# A nanobody against the ParE toxin

The nanobody covers a mixed surface on ParE, a type II toxin-antitoxin system toxin from Actinomycetota. The site spans an acid-rich helix, a second helix and a largely hydrophobic stretch near the N-terminus.

Target sequence: MTLRPVVFHPGVEDDLASIYEHYEAFDSSLPGRFEARLDDQVERIEMFPESGAVLFEPYRRVLLKRFPYMAVYVVRNDRIDVLAVIGVRRDPESIEAAVSGRGDE

Starting binder: QWQLVESGGGLVQAGGSLRLSCTASGFPGPVRSVGWYRQTAGNEREWVAFISSRNETKYADSVKGRFTISRDNAKNTVYLQMNSLKPEDTAVYYCATRQLRRFGLIEYWGQGTPVTVSS

The predicted pose of the binder on its target:
């Protein structure tokens, strides 16, 4: 049995920058709360790589508690790639395009 | 400064036991997930055991049934109880935690504690 490290796709940095800016405008404590809820899901992915629902093959997602966002990921042979942190209410085709574009890199 | 410090390593005969500790300081709360790793000279670090913030555990096949990982959040400490030790367990043992810091995942590692198991 092995432990796969979780790695963020570079695009996640931009995702988080936009999300943190959005929530900062409402309450300066919200970016930190978002970060904690994301970290909860990263830990779940580390522990249970196949626990996330299949979004579309081969990509899985986990929902963040209290925020309308999901982390989209894929399990590789030697690591787990978190490809996007994205709003759950976005247009499904827009989600698929963003995820597939990052997943092919 | 956020840091992890390992302790409890030493010399022990085969079949013996040791308990390693990984104490975290400077973190804003209890550390989240913690992994134990070990390294012998000239080799890559090898994962040994993992414990989540929810006390869920995983073990490498080479140590399963002999090693137990646990945590005490009041002391911000993670333990590795090593039983039925073998010469092959001789290594420097490191604990590590991953922290989400703003835009990325940051790893924090202890300095290591050496364990020698003699025949």
């Amino acid at each position: 049995m092995t432990l796969r490290p979780v790695v963020f796709h570079p695009g996640v940095e931009d995702d988080l920058a936009s999300i943190y800016e959005h929530y900062e405008a409402f309450d300066s404590s919200l970016p930190g709360r978002f970060e904690a809820r994301l970290d909860d899901q990263v830990e779940r992915i580390e522990m249970f790589p196949e626990s996330g629902a299949v979004l579309f093959e081969p990509y899985r997602r986990v929902l963040l508690k209290r925020f309308p966002y999901m982390a989209v990921y894929v399990v590789r042979n030697d690591r787990i790639d978190v490809l996007a942190v994205i709003g759950v209410r976005r247009d499904p085709e827009s989600i698929e395009a963003a995820v597939s574009g990052r997943g092919d890199e | 400064q956020w840091q992890l410090v390992e302790s409890g390593g030493g010399l022990v005969q085969a079949g013996g036991s040791l308990r390693l500790s990984c104490t975290a300081s400077g973190f804003p709360g209890p550390v989240r997930s913690v992994g134990w790793y070990r390294q012998t000279a000239g080799n890559e670090r090898e994962w040994v055991a993992f414990i989540s913030s929810r006390n869920e555990t995983k073990y490498a096949d080479s140590v399963k049934g002999r090693f137990t990982i646990s945590r005490d959040n009041a002391k911000n400490t993670v333990y590795l109880q090593m039983n039925s030790l073998k010469p092959e367990d001789t290594a420097v043992y490191y604990c590590a935690t991953r922290q989400l810091r703003r835009f990325g995942l940051i790893e924090y590692w202890g300095q290591g504690t050496p364990v020698t198991v003699s025949s």

All structures here are computer models, and the effect of each mutation is inferred from them rather than measured. Each trial modifies the baseline, the best binder so far. Numbering is sequential along each chain, not by an antibody scheme.

## The loops around the acidic helix

Trial 1. What does Ser53Leu/Arg102Tyr/Leu105Ile do? Binder Ser53 hydrogen-bonds to target Glu43, Arg102 rests against target Tyr20, and Leu105 touches target Val6, Phe8 and Val42.

Prediction: The variant greatly underperforms in silico. Leu53 and Tyr102 keep only backbone hydrogen bonds, and Ile105 no longer reaches target Val42. Any of these side-chain losses could contribute.

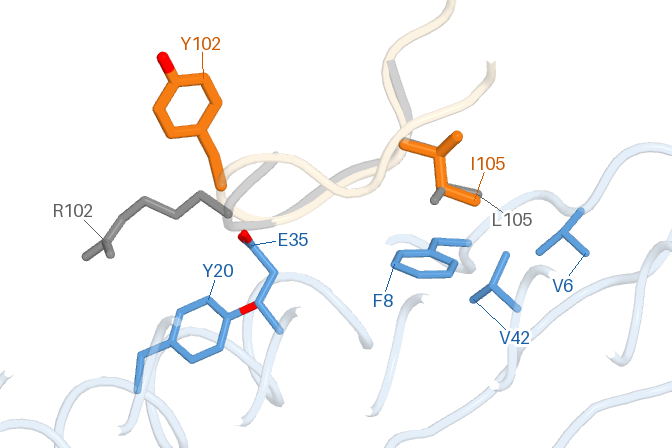
Leu105Ile and Arg102Tyr, with old side chains gray and new ones orange, beside target Val6, Phe8, Tyr20, Glu35 and Val42 in blue. Dashes in these pictures mark polar contacts in a single prediction; only those that persist from model to model count as bonds in the text.

Trial 2. How does Ser33Tyr/Glu56Trp/Tyr59Leu fare? Binder Ser33 hydrogen-bonds to target Glu43 and Glu46, Glu56 lies against target Met47 and Phe48, and Tyr59 grazes target Met1.

Prediction: These mutations are predicted to impair binding severely. Tyr33 touches both glutamates without hydrogen bonding, Trp56 keeps the same neighbors, and contacts with target Met1 fall away. Position 33 may have too little room for a ring.

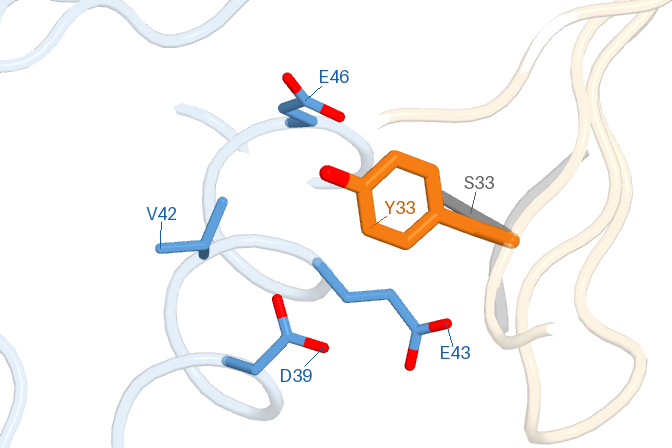
Ser33Tyr beside target Asp39, Val42, Glu43 and Glu46.

Trial 3. What about Ser33Thr/Glu107Tyr, which changes that same serine and a glutamate with no stable target contact?

Prediction: The pair is predicted to improve binding and enters the baseline. Thr33 hydrogen-bonds to target Glu43 and Glu46, while Tyr107 lies against target Pro5 and bonds to the backbone of target Val6. This added foothold plausibly helps, though neither mutation is tested alone.

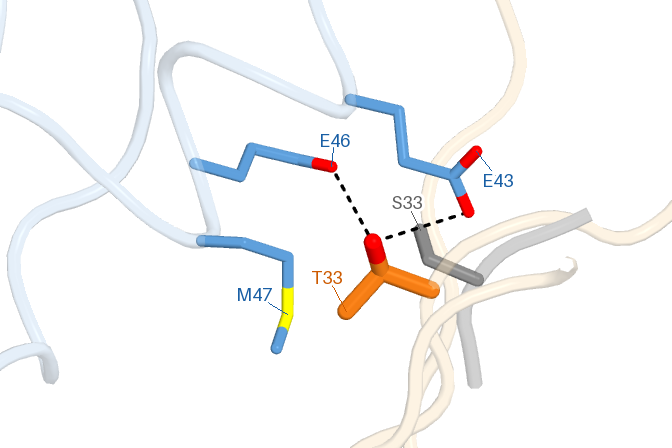
Ser33Thr beside target Glu43, Glu46 and Met47.

Trial 4. What follows from Arg54Pro/Thr57Val, where the old residues brush target Asp40 and Met47, respectively?

Prediction: The change is predicted to be neutral and is not kept. Both positions stay peripheral. Binder Thr33 loses its hydrogen bonds to the target, suggesting that they are dispensable.

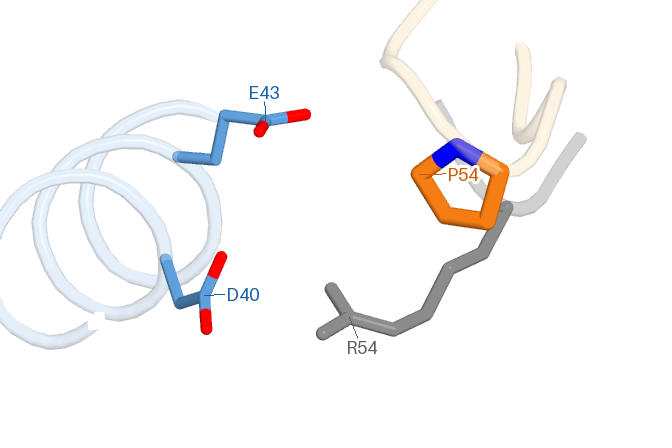
Arg54Pro near target Asp40 and Glu43.

## The helix's carboxylates and their neighbors

Trial 5. What is the effect of Glu56Val/Arg98Gly? Binder Glu56 touches target Phe48, and Arg98 forms salt bridges with target Asp39 and Glu46.

Prediction: The pair is computed to be highly unfavorable. Val56 contacts target Met47 and Phe48, but Gly98 has no stable partner. Removing a positive charge from between two carboxylates is the likelier cause.

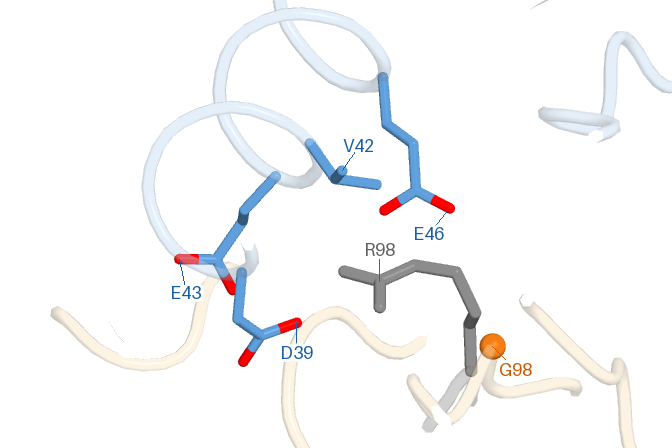
Arg98Gly opposite target Asp39, Val42, Glu43 and Glu46.

Trial 6. How does Arg98Lys/Arg102Gly compare? It alters the same bridging arginine and another whose backbone bonds to target Tyr20 and Glu35.

Prediction: It is predicted to diminish binding sharply. Lys98 pairs with target Glu46 but not Asp39, and Gly102 keeps the backbone bonds but stops packing against target Tyr20. Lysine probably cannot span both acids as arginine's broad guanidinium does, although glycine may also loosen the loop.

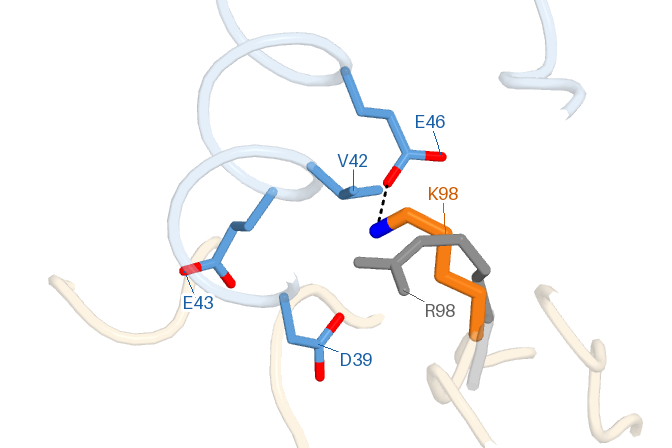
Arg98Lys opposite target Asp39, Val42, Glu43 and Glu46.

Trial 7. What happens with Ser52His/Lys58Met? Binder Ser52 touches target Glu43 and Met47, and Lys58 hydrogen-bonds to that methionine's backbone.

Prediction: This variant underperforms in silico. His52 gains a hydrogen bond to target Glu46, but Met58 cannot supply lysine's bond. That loss, or histidine's bulk, may outweigh the gain.

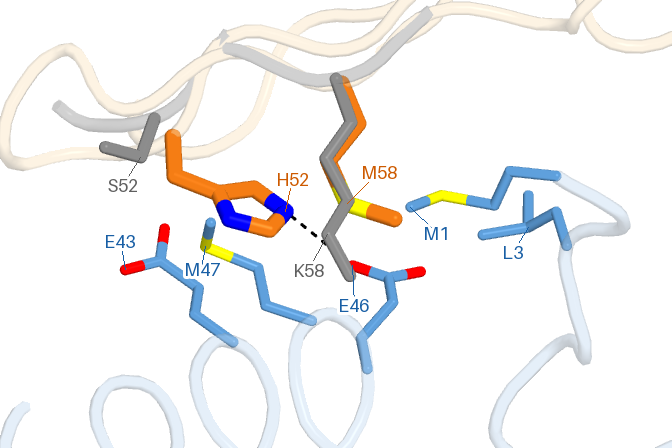
Lys58Met and Ser52His near target Met1, Glu43, Glu46 and Met47, with the old binder laid onto the new pose.

## CDR3 and the adjoining loops

Trial 8. What comes of Ser53Glu/Phe103Leu/Leu105Lys? Binder Ser53 bonds to target Glu43, Phe103 covers target Glu13, Leu16, Ala17 and Tyr20, and Leu105 meets target Val6, Phe8 and Val42.

Prediction: The set is predicted to be strongly deleterious. The binder cannot be placed reliably, so its new contacts are unknown. An acid facing an acid and a charge in a hydrophobic patch are both plausible liabilities.

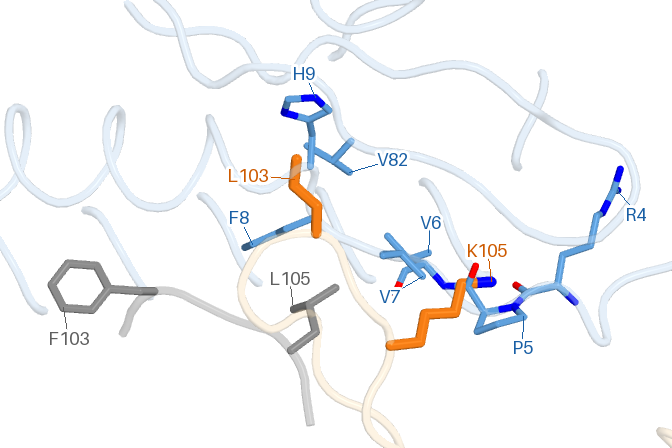
Phe103Leu and Leu105Lys with target Pro5, Val6, Val7 and Phe8, the variant laid onto the earlier design's pose.

Trial 9. And Arg32Lys/Arg98Tyr/Tyr107Leu? Binder Arg32 pairs with target Asp39 and Asp40, Arg98 with target Asp39 and Glu46, and Tyr107 contacts target Pro5 and Val6.

Prediction: A large drop in binding is predicted, and the model settles on no dependable arrangement. Disturbing three polar attachments at once may be responsible, but their shares cannot be separated.

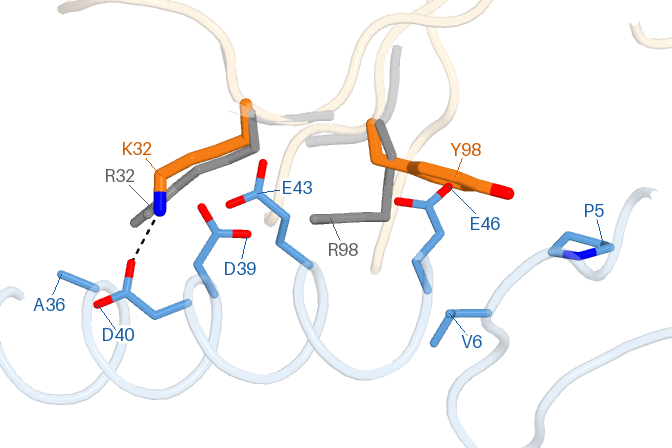
Arg32Lys and Arg98Tyr with target Asp39, Asp40, Glu43 and Glu46.

Trial 10. What does Gly29Lys/Arg101Leu/Phe103Tyr do? Binder Gly29 has no stable contact, Arg101 skims target Glu35, and Phe103 lies along the target helix bearing Glu13 and Tyr20.

Prediction: The trio is predicted to boost binding and is carried forward. Lys29 forms salt bridges with target Glu35 and Asp39, while Leu101 stays marginal and Tyr103 keeps the ring's contacts. Added charge pairing is a reasonable, though unisolated, explanation.

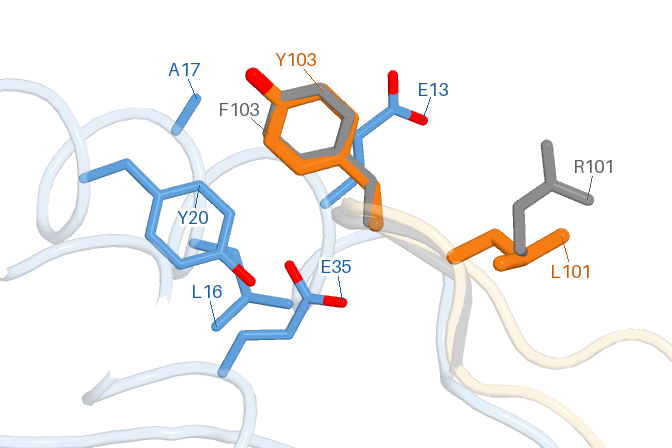
Phe103Tyr and Arg101Leu beside target Glu13, Leu16, Ala17, Tyr20 and Glu35.

Trial 11. How does Ser52Asn/Tyr103Phe fare, replacing the serine beside target Glu43 and Met47 and removing the hydroxyl from that helix-covering ring?

Prediction: It matches the baseline in silico and is not adopted. Asn52 touches target Glu43, and Phe103 keeps most of the ring's packing. The hydroxyl seems to matter little, unless the two mutations offset each other.

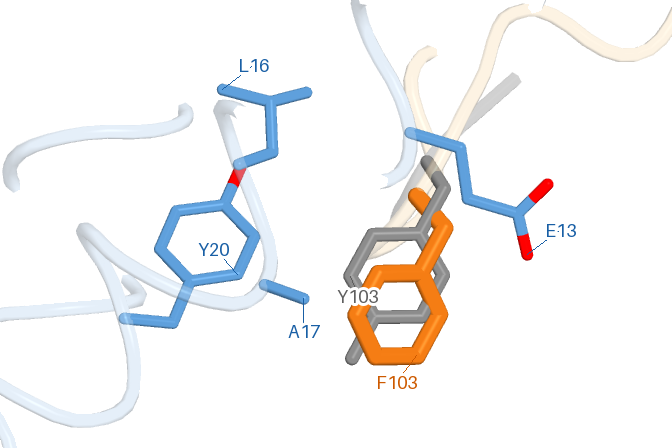
Tyr103Phe against target Glu13, Leu16, Ala17 and Tyr20.

Trial 12. What about Thr33Ser/Arg98Tyr/Tyr103Phe? Binder Thr33 bonds to target Glu43 and Glu46, Arg98 bridges target Asp39 and Glu46, and Tyr103 covers the second helix.

Prediction: The combination is computed to be unfavorable. Ser33 still bonds to both glutamates, Tyr98 offers hydrogen bonds to target Asp39 and the Glu43 backbone, and Phe103 merely grazes target Glu13. Neutral hydrogen bonds probably substitute poorly for salt bridges, and the lost ring packing may add to the cost.

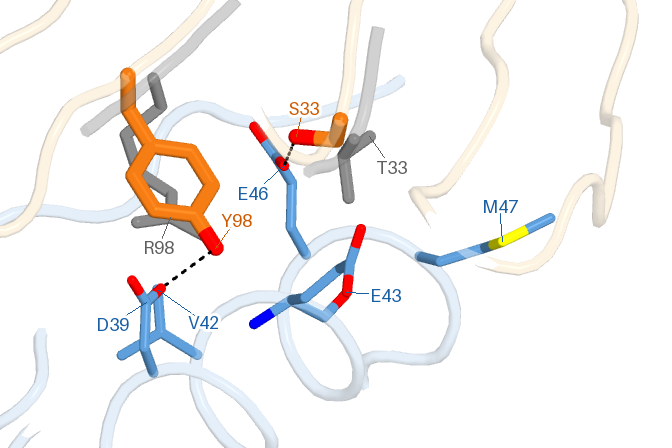
Arg98Tyr and Thr33Ser facing target Asp39, Val42, Glu43 and Glu46.

Trial 13. What follows from Leu100Asp/Tyr103Trp? Binder Leu100 nestles among target Phe8, Glu35, Leu38 and Asp39, while Tyr103 rests on the second helix.

Prediction: The pair is predicted to impair binding greatly. Asp100 makes only glancing contact with target Asp39, Trp103 has no stable partner, and binder Leu101 now meets target Phe8 and Glu35. Charge repulsion, the larger ring or both may displace the loop.

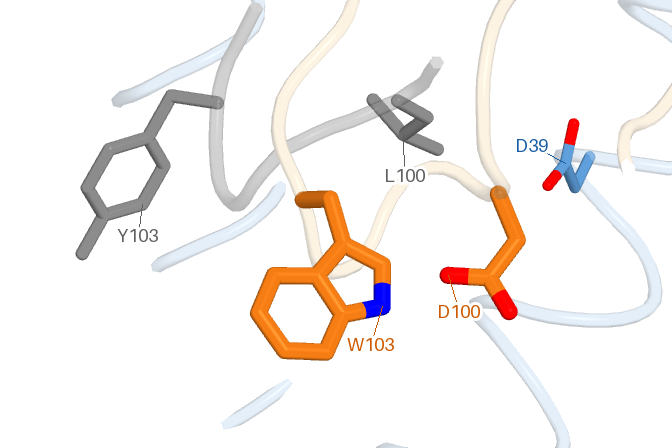
Leu100Asp and Tyr103Trp with target Asp39, the old binder laid onto the new pose.

## Around target Glu43 and the N-terminal strand

Trial 14. What is the effect of Val34Tyr/Ser52Asn? Binder Val34 makes no lasting target contact, and Ser52 adjoins target Glu43 and Met47.

Prediction: This design outperforms the baseline in silico and replaces it. Tyr34 stays out of the interface, Asn52 only brushes the serine's partners, and binder Thr33 trades its hydrogen bonds for packing. Binder Trp47 and Glu56 pick up target Thr2 and Met47, respectively, but the contacts do not clearly explain the gain.

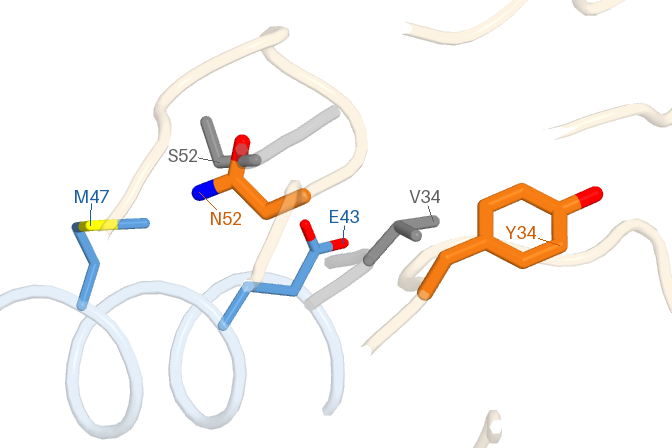
Ser52Asn and Val34Tyr with target Glu43 and Met47.

Trial 15. What happens with Ser53Ala/Tyr107Leu? Binder Ser53 hydrogen-bonds to target Glu43, and Tyr107 engages target Pro5 and the Val6 backbone.

Prediction: The mutations are predicted to be very deleterious. Ala53 scarcely reaches target Glu43, and Leu107 loses the tyrosine's contacts. Each mutation removes a hydroxyl, so lost hydrogen bonding at either site is a likely cause.

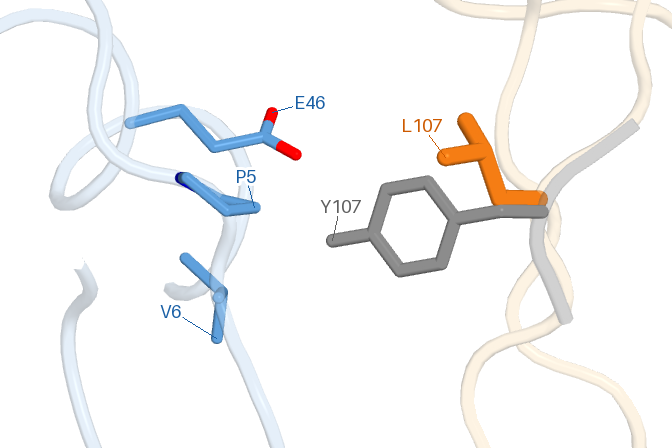
Tyr107Leu near target Pro5, Val6 and Glu46.

## The tip of CDR3

Trial 16. How does Arg102Glu/Gly104Tyr compare? Binder Arg102 bonds through its backbone to target Tyr20 and Glu35, and Gly104 lightly touches target Phe8.

Prediction: The pair is predicted to be neutral, and the baseline stands. Glu102 keeps the backbone bonds, which may explain why charge reversal is tolerated. Tyr104 adds a hydrogen bond to target Glu13 without evident net benefit.

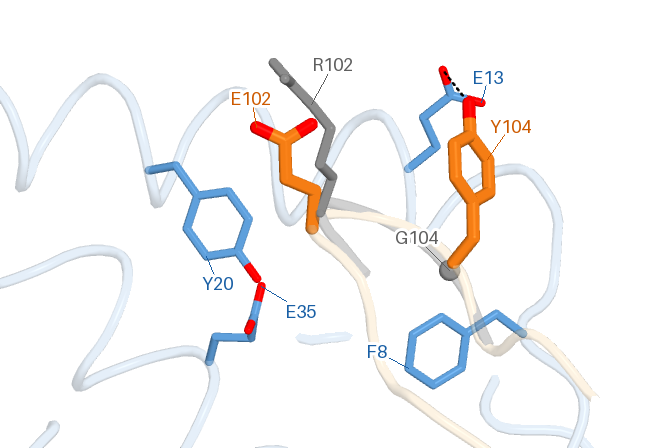
Arg102Glu and Gly104Tyr beside target Phe8, Glu13, Tyr20 and Glu35.

Trial 17. What does Tyr103Arg/Leu105Tyr do? Binder Tyr103 covers target Glu13, Leu16, Ala17 and Tyr20, and Leu105 sits against target Val6, Phe8 and Val42.

Prediction: It is predicted to diminish binding. Arg103 forms a salt bridge with target Glu13 but gives up the rest of that helix, while Tyr105 bonds to target Asp39 and loses target Val6. The polar gains apparently do not repay the lost hydrophobic packing.

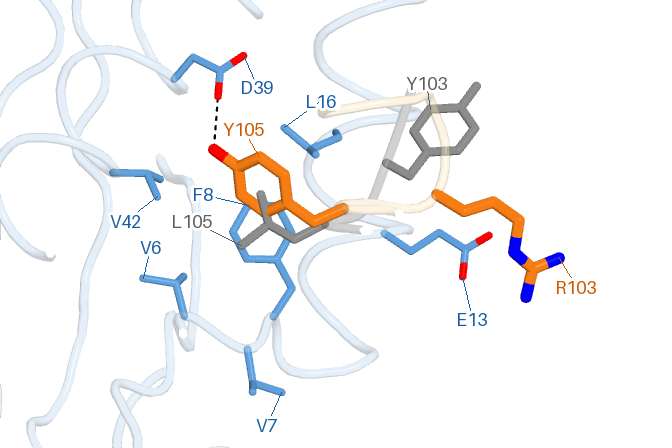
Leu105Tyr and Tyr103Arg among target Val6, Phe8, Glu13, Leu16, Asp39 and Val42.

## The whole interface

The best design is that of trial 14, which far outperforms the start in silico. It carries Gly29Lys/Ser33Thr/Val34Tyr/Ser52Asn/Arg101Leu/Phe103Tyr/Glu107Tyr.

Final binder: QWQLVESGGGLVQAGGSLRLSCTASGFPKPVRTYGWYRQTAGNEREWVAFINSRNETKYADSVKGRFTISRDNAKNTVYLQMNSLKPEDTAVYYCATRQLLRYGLIYYWGQGTPVTVSS

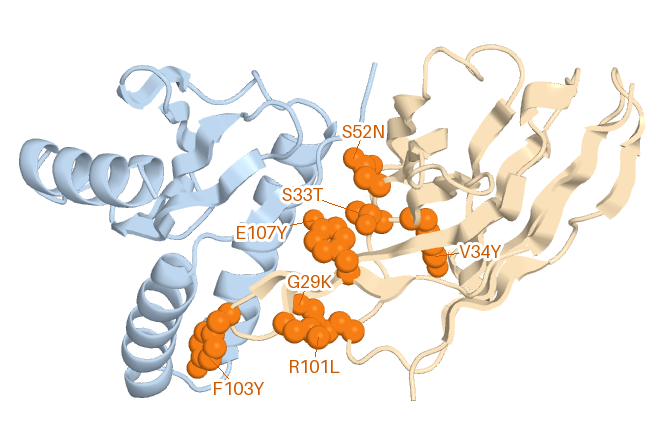
The final complex, with the target pale blue, the binder pale orange and side chains that differ from the start as orange spheres.

Because the mutations come in groups, preferences at single positions are inferences. Along the target's acidic helix, the predictions favor positive charge: above all binder Arg98 between target Asp39 and Glu46, supported by binder Arg32 and Lys29. Beside target Glu43, they favor small hydroxyl-bearing residues such as binder Ser53 and Thr33.

On the hydrophobic surface, they favor leucines at binder positions 100 and 105 around target Phe8, tyrosine or phenylalanine at binder position 103 on the second helix, and binder Tyr107 reaching the strand's backbone. Binder positions 54 and 57 appear more permissive, as does 102, which works mainly through its own backbone.

The predictions disfavor replacing binder Arg98, putting bulky residues at binder positions 33 or 53, facing the target's acids with carboxylates at binder positions 53 or 100, and exchanging CDR3's hydrophobic contacts for charged ones.